User: The target is a winged helix-turn-helix transcriptional regulator from Bacteroidota.

Target sequence: MRRDVFQAIADPTRRQILMSLTRERKPVNALADQFEMTRQAVSFHLKFLQECGVISEEQEGRERFCQLEADKLSDVADWIEPFRKL

Starting nanobody, with both chains numbered sequentially: EVQLVESGGGLVRAGGSLRLSCAASLRTSTFSSLDFGWFRQDPGKEREFVAAIYSIGGSTSYPDSVKGRFTISKDNARNAVYLQMNNLKPEDTAVYYCAVMIQNPRLGRSQLYWGQGTQVTVSS

Co-folded model of the target and the binder:
């Protein structure tokens, strides 16, 4: 069973990481630099996001790239939509 | 404000088992709401992710190298985190560190806080 995508976005740091991936995939080191976090701290969050299915990782040479799996956020979008008209 | 103390390391033969413990001393009442993990490190290398346990939903994560052999668990009543390591291999030899993810309100970002580490040595 896939982990709950709402848990992926519950943490503000994880939301910022996902936002950063909306335009392009990024190396893990670039995310660490962008957020002024250690590589280990970023990896901790990335593993959670990967287990939730909202990102994927690909090794290219010495670098590991992260990309958004935006279609996995549809449950959040569907849940929020009724609230937009209130 | 956070102290993590690891124990349970030692020398074990390949195929054996060890259970690591991490005692957390926190000034807050939020142990049950925090995410914890285990990392390991060879000399001269970066710390490598080994396991995480997340407070929301109680889910766990592992890299493929340890999945099925290692199990992280959390005892909220004792403020302790554990790593059960089964079917140990020589490549599991490392210093193992307990870690906790805590929000830094000044930066609006999370940071890992570390224990002192405990040595695990797996002989052939």
């Amino acid at each position: 069973m896939r982990r709950d995508v709402f848990q992926a976005i519950a943490d503000p740091t994880r939301r910022q990481i996902l936002m950063s991936l909306t335009r392009e995939r990024k190396p893990v080191n670039a995310l660490a630099d962008q957020f002024e976090m250690t590589r280990q701290a970023v990896s901790f969050h990335l593993k959670f996001l990967q287990e939730c299915g909202v990102i994927s990782e690909e090794q290219e040479g010495r670098e590991r790239f992260c990309q958004l799996e935006a279609d996995k956020l549809s449950d959040v979008a569907d849940w929020i939509e009724p609230f937009r008209k209130l | 404000e956070v102290q993590l103390v690891e124990s349970g390391g030692g020398l074990v033969r390949a195929g054996g088992s060890l259970r690591l413990s991490c005692a957390a001393s926190l000034r807050t009442s939020t142990f049950s709401s925090l995410d914890f993990g285990w990392f390991r490190q060879d000399p001269g290398k970066e710390r490598e992710f080994v396991a995480a346990i997340y407070s929301i939903g109680g889910s766990t994560s592992y890299p493929d190298s340890v999945k099925g052999r290692f199990t992280i668990s959390k005892d909220n009543a004792r403020n302790a985190v554990y790593l059960q390591m089964n079917n140990l291999k020589p490549e599991d030899t490392a210093v193992y560190y307990c870690a906790v993810m805590i929000q830094n309100p000044r930066l609006g970002r999370s940071q890992l806080y570390w224990g002192q580490g405990t040595q695990v040595t797996v002989s052939s």

Reply: All structures and outcomes here are computed rather than measured, with predicted complexes scored at their interface.

User: What does Gly57Leu do in the nanobody's CDR2?

Reply: It scores above the starting design and becomes the incumbent. Glycine only grazes the target's Gln7, whereas leucine rests against Gln7, Phe48 and Cys52, probably covering a largely nonpolar patch. Elsewhere, binder Tyr54, Gln103 and Ser110 gain contacts with target Lys47, Pro12 and Asp11 respectively, while binder Arg109 stops packing against target Phe35.

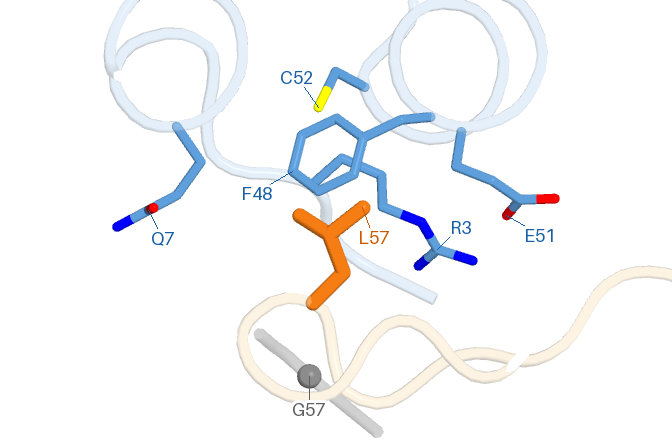
Gly57Leu near target Gln7, Phe48 and Cys52, with the old side chain gray, the new one orange and target residues blue. The close-ups each come from a single predicted structure, whose polar contacts are dashed; only those that persist from model to model count as bonds in the text.

User: What about Gln103Pro in CDR3?

Reply: This variant scores level with the incumbent, which stays. Proline gives up glutamine's contact with target Pro12, and binder Ser110 loses its backbone hydrogen bond to target Thr13. Binder Tyr54 and Ile56 gain contacts with target Phe48, which may compensate.

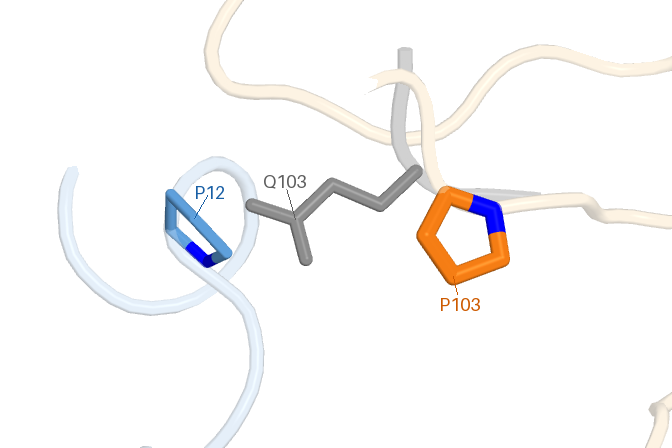
Gln103Pro beside target Pro12.

User: And Leu57Asp in CDR2?

Reply: The score falls far below the incumbent's. Aspartate merely brushes target Arg3 and Gln7, abandoning leucine's packing on Phe48 and Cys52. Binder Tyr54 and Ser59 pick up contacts with Arg3, but a short, charged side chain seems a poor cover for this patch.

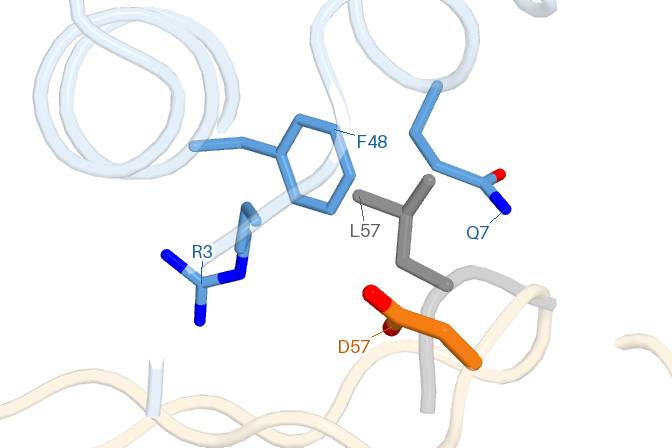
Leu57Asp with target Arg3, Gln7 and Phe48.

User: How does Gly37Arg fare in CDR1?

Reply: It scores far below the incumbent. The glycine lies just within reach of target Phe44, and with arginine the complex cannot be modelled confidently. A long side chain may crowd the space Phe44 occupies.

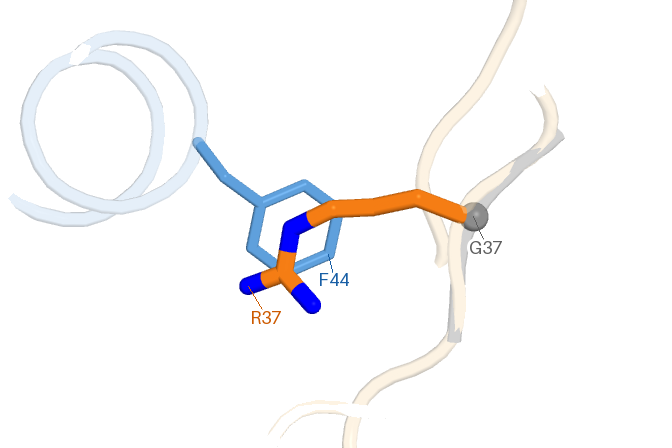
Gly37Arg laid onto the incumbent's pose, near target Phe44.

User: What happens with Leu112Ile in CDR3?

Reply: That mutation puts the design below the incumbent. Leucine spans target Gln40, Ala41 and Phe44, but isoleucine keeps only Ala41, and binder Ala52 also loses Phe44. The two side chains are isomers, so shape probably matters: isoleucine branches closer to the backbone.

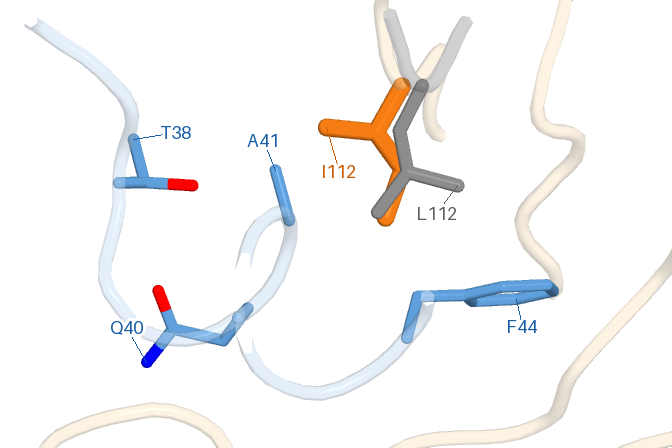
Leu112Ile among target Thr38, Gln40, Ala41 and Phe44.

User: And Ser61Phe in CDR2?

Reply: It scores below the incumbent. Serine hardly reaches target Lys47, while phenylalanine lies against both Lys47 and Glu51. However, binder Tyr54 loses target Lys47 and binder Leu57 loses target Cys52, so the new contacts may come at the expense of more useful ones.

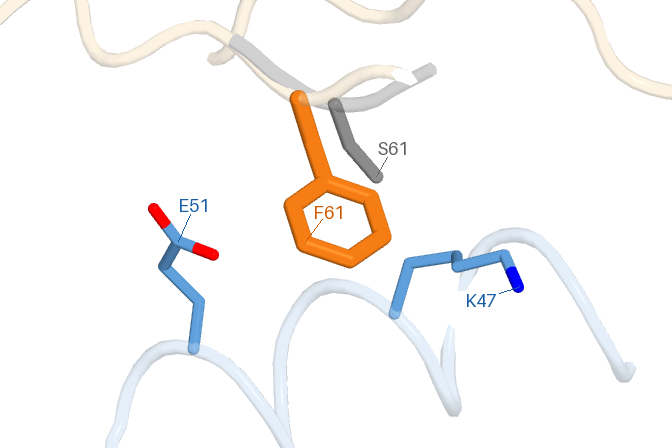
Ser61Phe beside target Lys47 and Glu51.

User: What does Ile56Val do in the same loop?

Reply: Valine lifts the score above the incumbent's and is carried forward with Leu57. Isoleucine touches target Gln7, whereas valine touches both Gln7 and Phe48. Being one carbon smaller may let it settle closer to the aromatic ring.

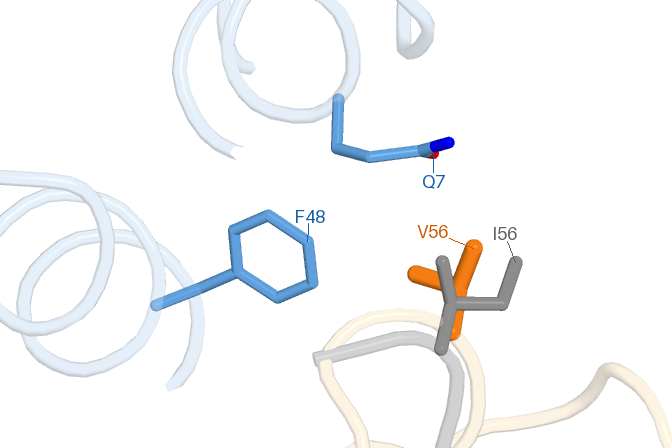
Ile56Val with target Gln7 and Phe48.

User: How about Asp35Tyr in CDR1?

Reply: This one lands far below the incumbent. Aspartate sits against target Phe44, and the tyrosine variant yields no reliable model of the complex. The ring may be too bulky here, though there are no trustworthy contacts to confirm that.

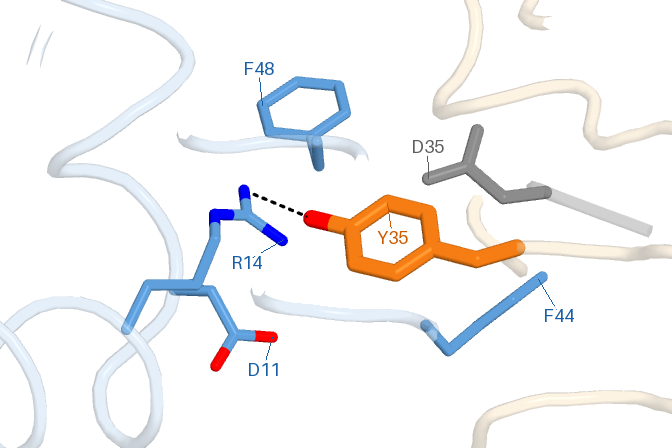
Asp35Tyr near target Asp11, Arg14, Phe44 and Phe48.

User: And Tyr54Phe in CDR2?

Reply: It scores above the incumbent and takes its place, keeping Val56 and Leu57. Removing the hydroxyl costs a hydrogen bond to the backbone of target Phe44, but the ring still nestles among Phe44, Lys47, Phe48 and Glu51. Binder Asp35 also gains contact with target Phe48. The ring appears to be what counts, and the hydrogen bond may not repay the cost of burying a polar group.

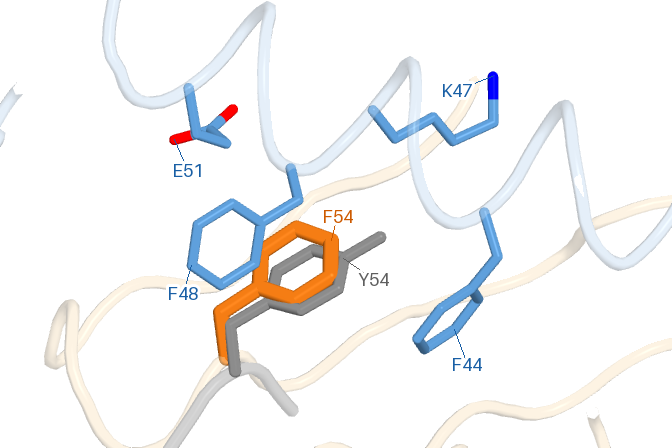
Tyr54Phe among target Phe44, Lys47, Phe48 and Glu51.

User: What comes of Gly58Tyr, also in CDR2?

Reply: The variant scores about even with the incumbent and is not kept. Neither glycine nor tyrosine makes a lasting contact with the target. The salt bridge from binder Glu46 to target Arg39 disappears, with little apparent cost.

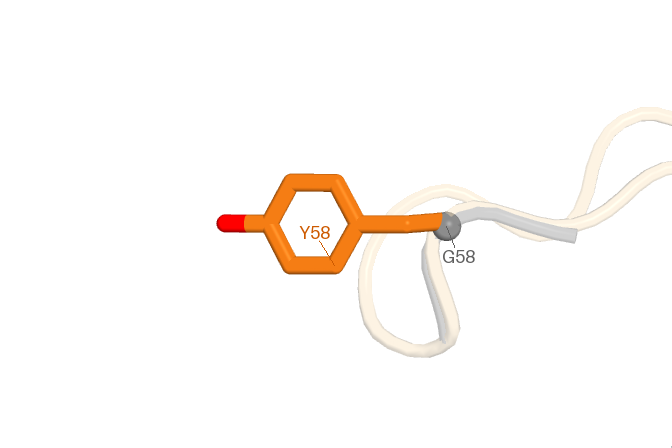
Gly58Tyr, with no target residue close enough to be drawn.

User: What about Met101Asn in CDR3?

Reply: Asparagine drops the design below the incumbent. Methionine lies across target Ala41, Phe44 and His45, but asparagine reaches only Phe44, and binder Leu112 loses target Gln40. A shorter, polar side chain probably fills this space less well than a flexible, hydrophobic one.

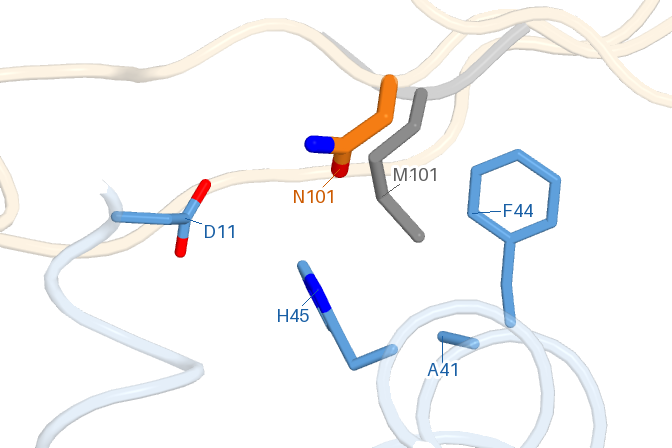
Met101Asn with target Asp11, Ala41, Phe44 and His45.

User: How does Ser61Arg do in CDR2?

Reply: It scores on a par with the incumbent, so serine stays. Where serine skims target Lys47 and Glu51, arginine packs against both and Gln50, adding a hydrogen bond to Gln50 and a salt bridge to Glu51. Those bonds may only offset the cost of shedding water and fixing a flexible side chain.

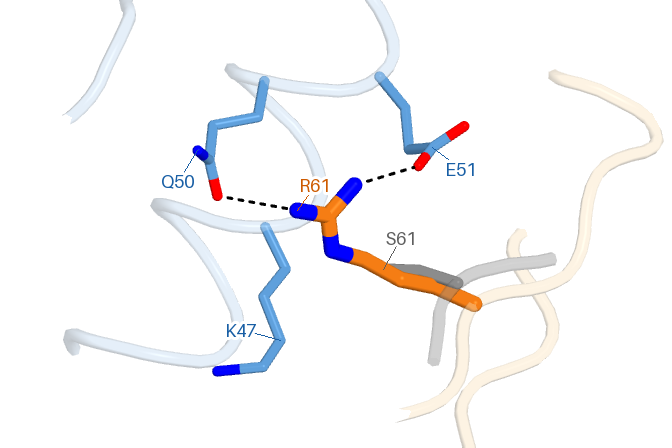
Ser61Arg beside target Lys47, Gln50 and Glu51.

User: And Gly37Tyr in CDR1?

Reply: The result is far below the incumbent. As with arginine, replacing the glycine next to target Phe44 leaves the binding pose uncertain. Since charged and aromatic residues share this outcome, lack of room is a plausible cause.

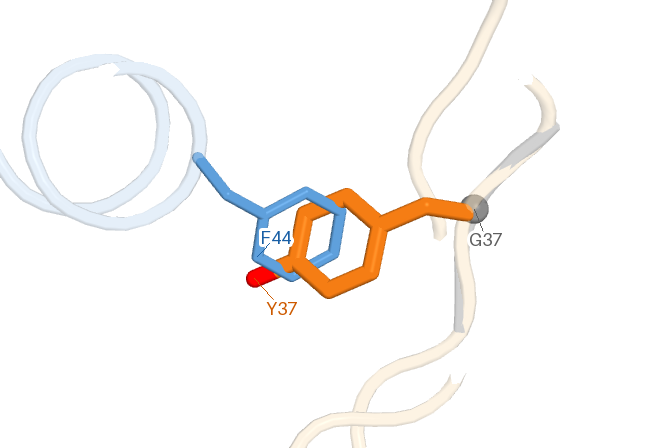
Gly37Tyr laid onto the incumbent's pose, near target Phe44.

User: What does Ser61Tyr do in CDR2?

Reply: It scores roughly the same as the incumbent, which remains. Tyrosine turns serine's glancing contact with target Lys47 into packing. Binder Phe49 gains target Ser43, while binder Ala52 loses target Phe44. The contacts don't clearly explain why tyrosine is tolerated when phenylalanine, tried on an earlier incumbent, scores lower.

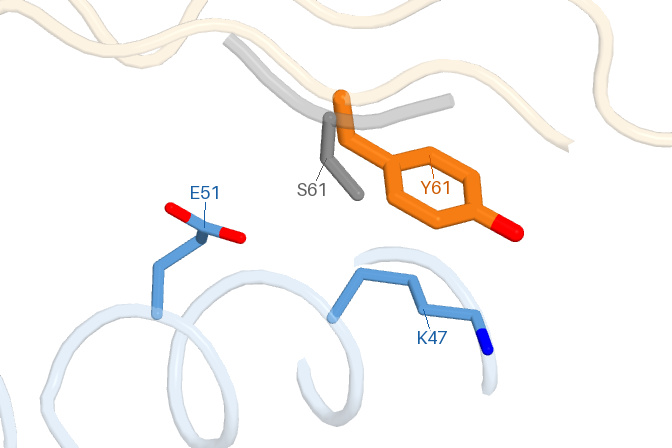
Ser61Tyr beside target Lys47 and Glu51.

User: How about Leu57His in that loop?

Reply: Histidine scores far below the incumbent. It forms a hydrogen bond to target Asp4 but gives up leucine's packing on Gln7, Phe48 and Cys52. Together with the glycine and aspartate results, this suggests the position needs hydrophobic bulk.

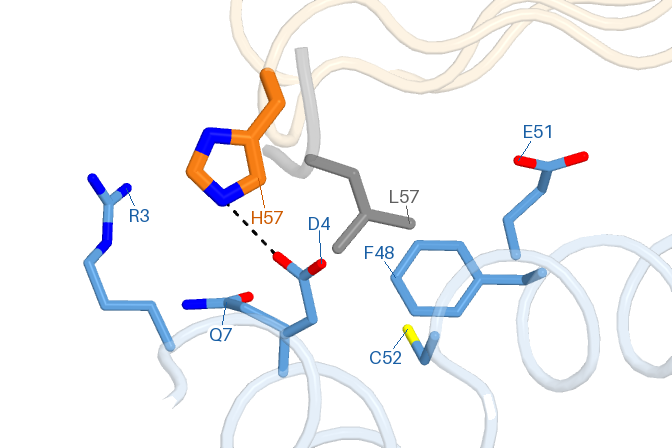
Leu57His with target Asp4, Gln7, Phe48 and Cys52.

User: And Ser59Trp, also in CDR2?

Reply: This mutation sends the score far below the incumbent's. Serine scarcely meets target Glu51, while tryptophan spreads over Arg3, Phe48, Glu51 and Cys52. Meanwhile, binder Asp35 and Val56 lose target Phe48, and binder Phe54 loses target Glu51. The large ring seems to displace neighbours that already fit well.

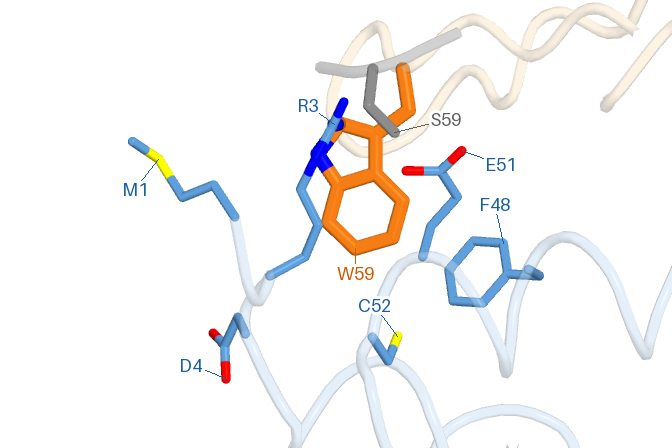
Ser59Trp among target Arg3, Phe48, Glu51 and Cys52.

User: What happens with Leu112Val in CDR3?

Reply: The variant scores far below the incumbent. Valine retains target Ala41 and Phe44 but loses Gln40, as does binder Arg47, whose backbone hydrogen bond to it disappears. Binder Ala99 gains target Phe44, while binder Asp35 and Ala52 lose it. Like isoleucine, valine branches near the backbone and apparently lacks leucine's reach.

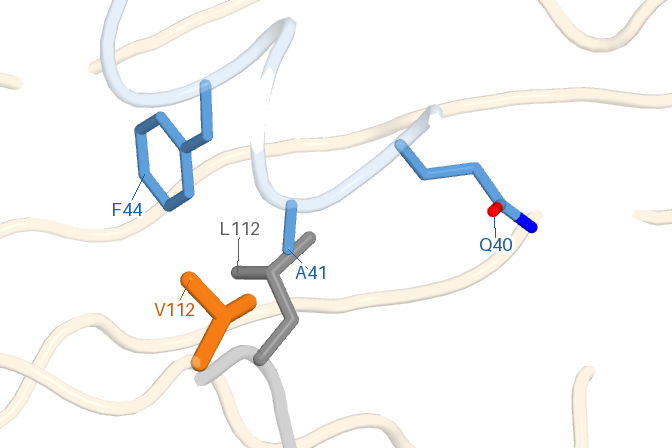
Leu112Val with target Gln40, Ala41 and Phe44.

User: Which design is best overall?

Reply: The incumbent carrying Tyr54Phe, Ile56Val and Gly57Leu, all in CDR2. It scores far above the starting design, and its interface is predicted with confidence.

Final sequence: EVQLVESGGGLVRAGGSLRLSCAASLRTSTFSSLDFGWFRQDPGKEREFVAAIFSVLGSTSYPDSVKGRFTISKDNARNAVYLQMNNLKPEDTAVYYCAVMIQNPRLGRSQLYWGQGTQVTVSS

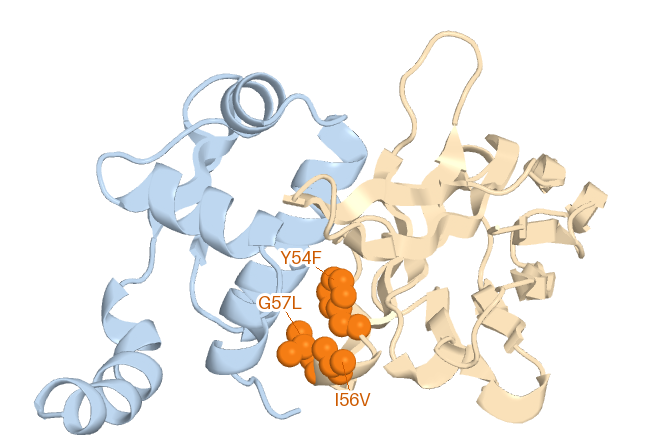
The final complex, with the target pale blue, the binder pale orange and the side chains that differ from the start as orange spheres.

User: What does this target want from a binder?

Reply: The predictions favor close-fitting, mostly hydrophobic side chains around the target's helical residues Phe44 and Phe48. On the binder, that means a ring without a hydroxyl at 54, a compact valine at 56, and leucine at 57 to cover target Gln7, Phe48 and Cys52. In CDR3, they favor the long, nonpolar Met101 across target Ala41, Phe44 and His45, and Leu112 reaching target Gln40, Ala41 and Phe44.

Binder Phe39, Arg47 and Trp114 also meet target Gln40, and binder Arg109 and Ser110 supply hydrogen bonds, though no variant tests these residues directly.

The predictions argue against bulky replacements for binder Asp35, Gly37 and Ser59, polar residues at 57 and 101, and branching near the backbone at 112. The mutations tried at 58, 61 and 103 bring no gain. Overall, the models favor snug nonpolar packing over extra polar bonds or added bulk that disturbs neighbouring contacts.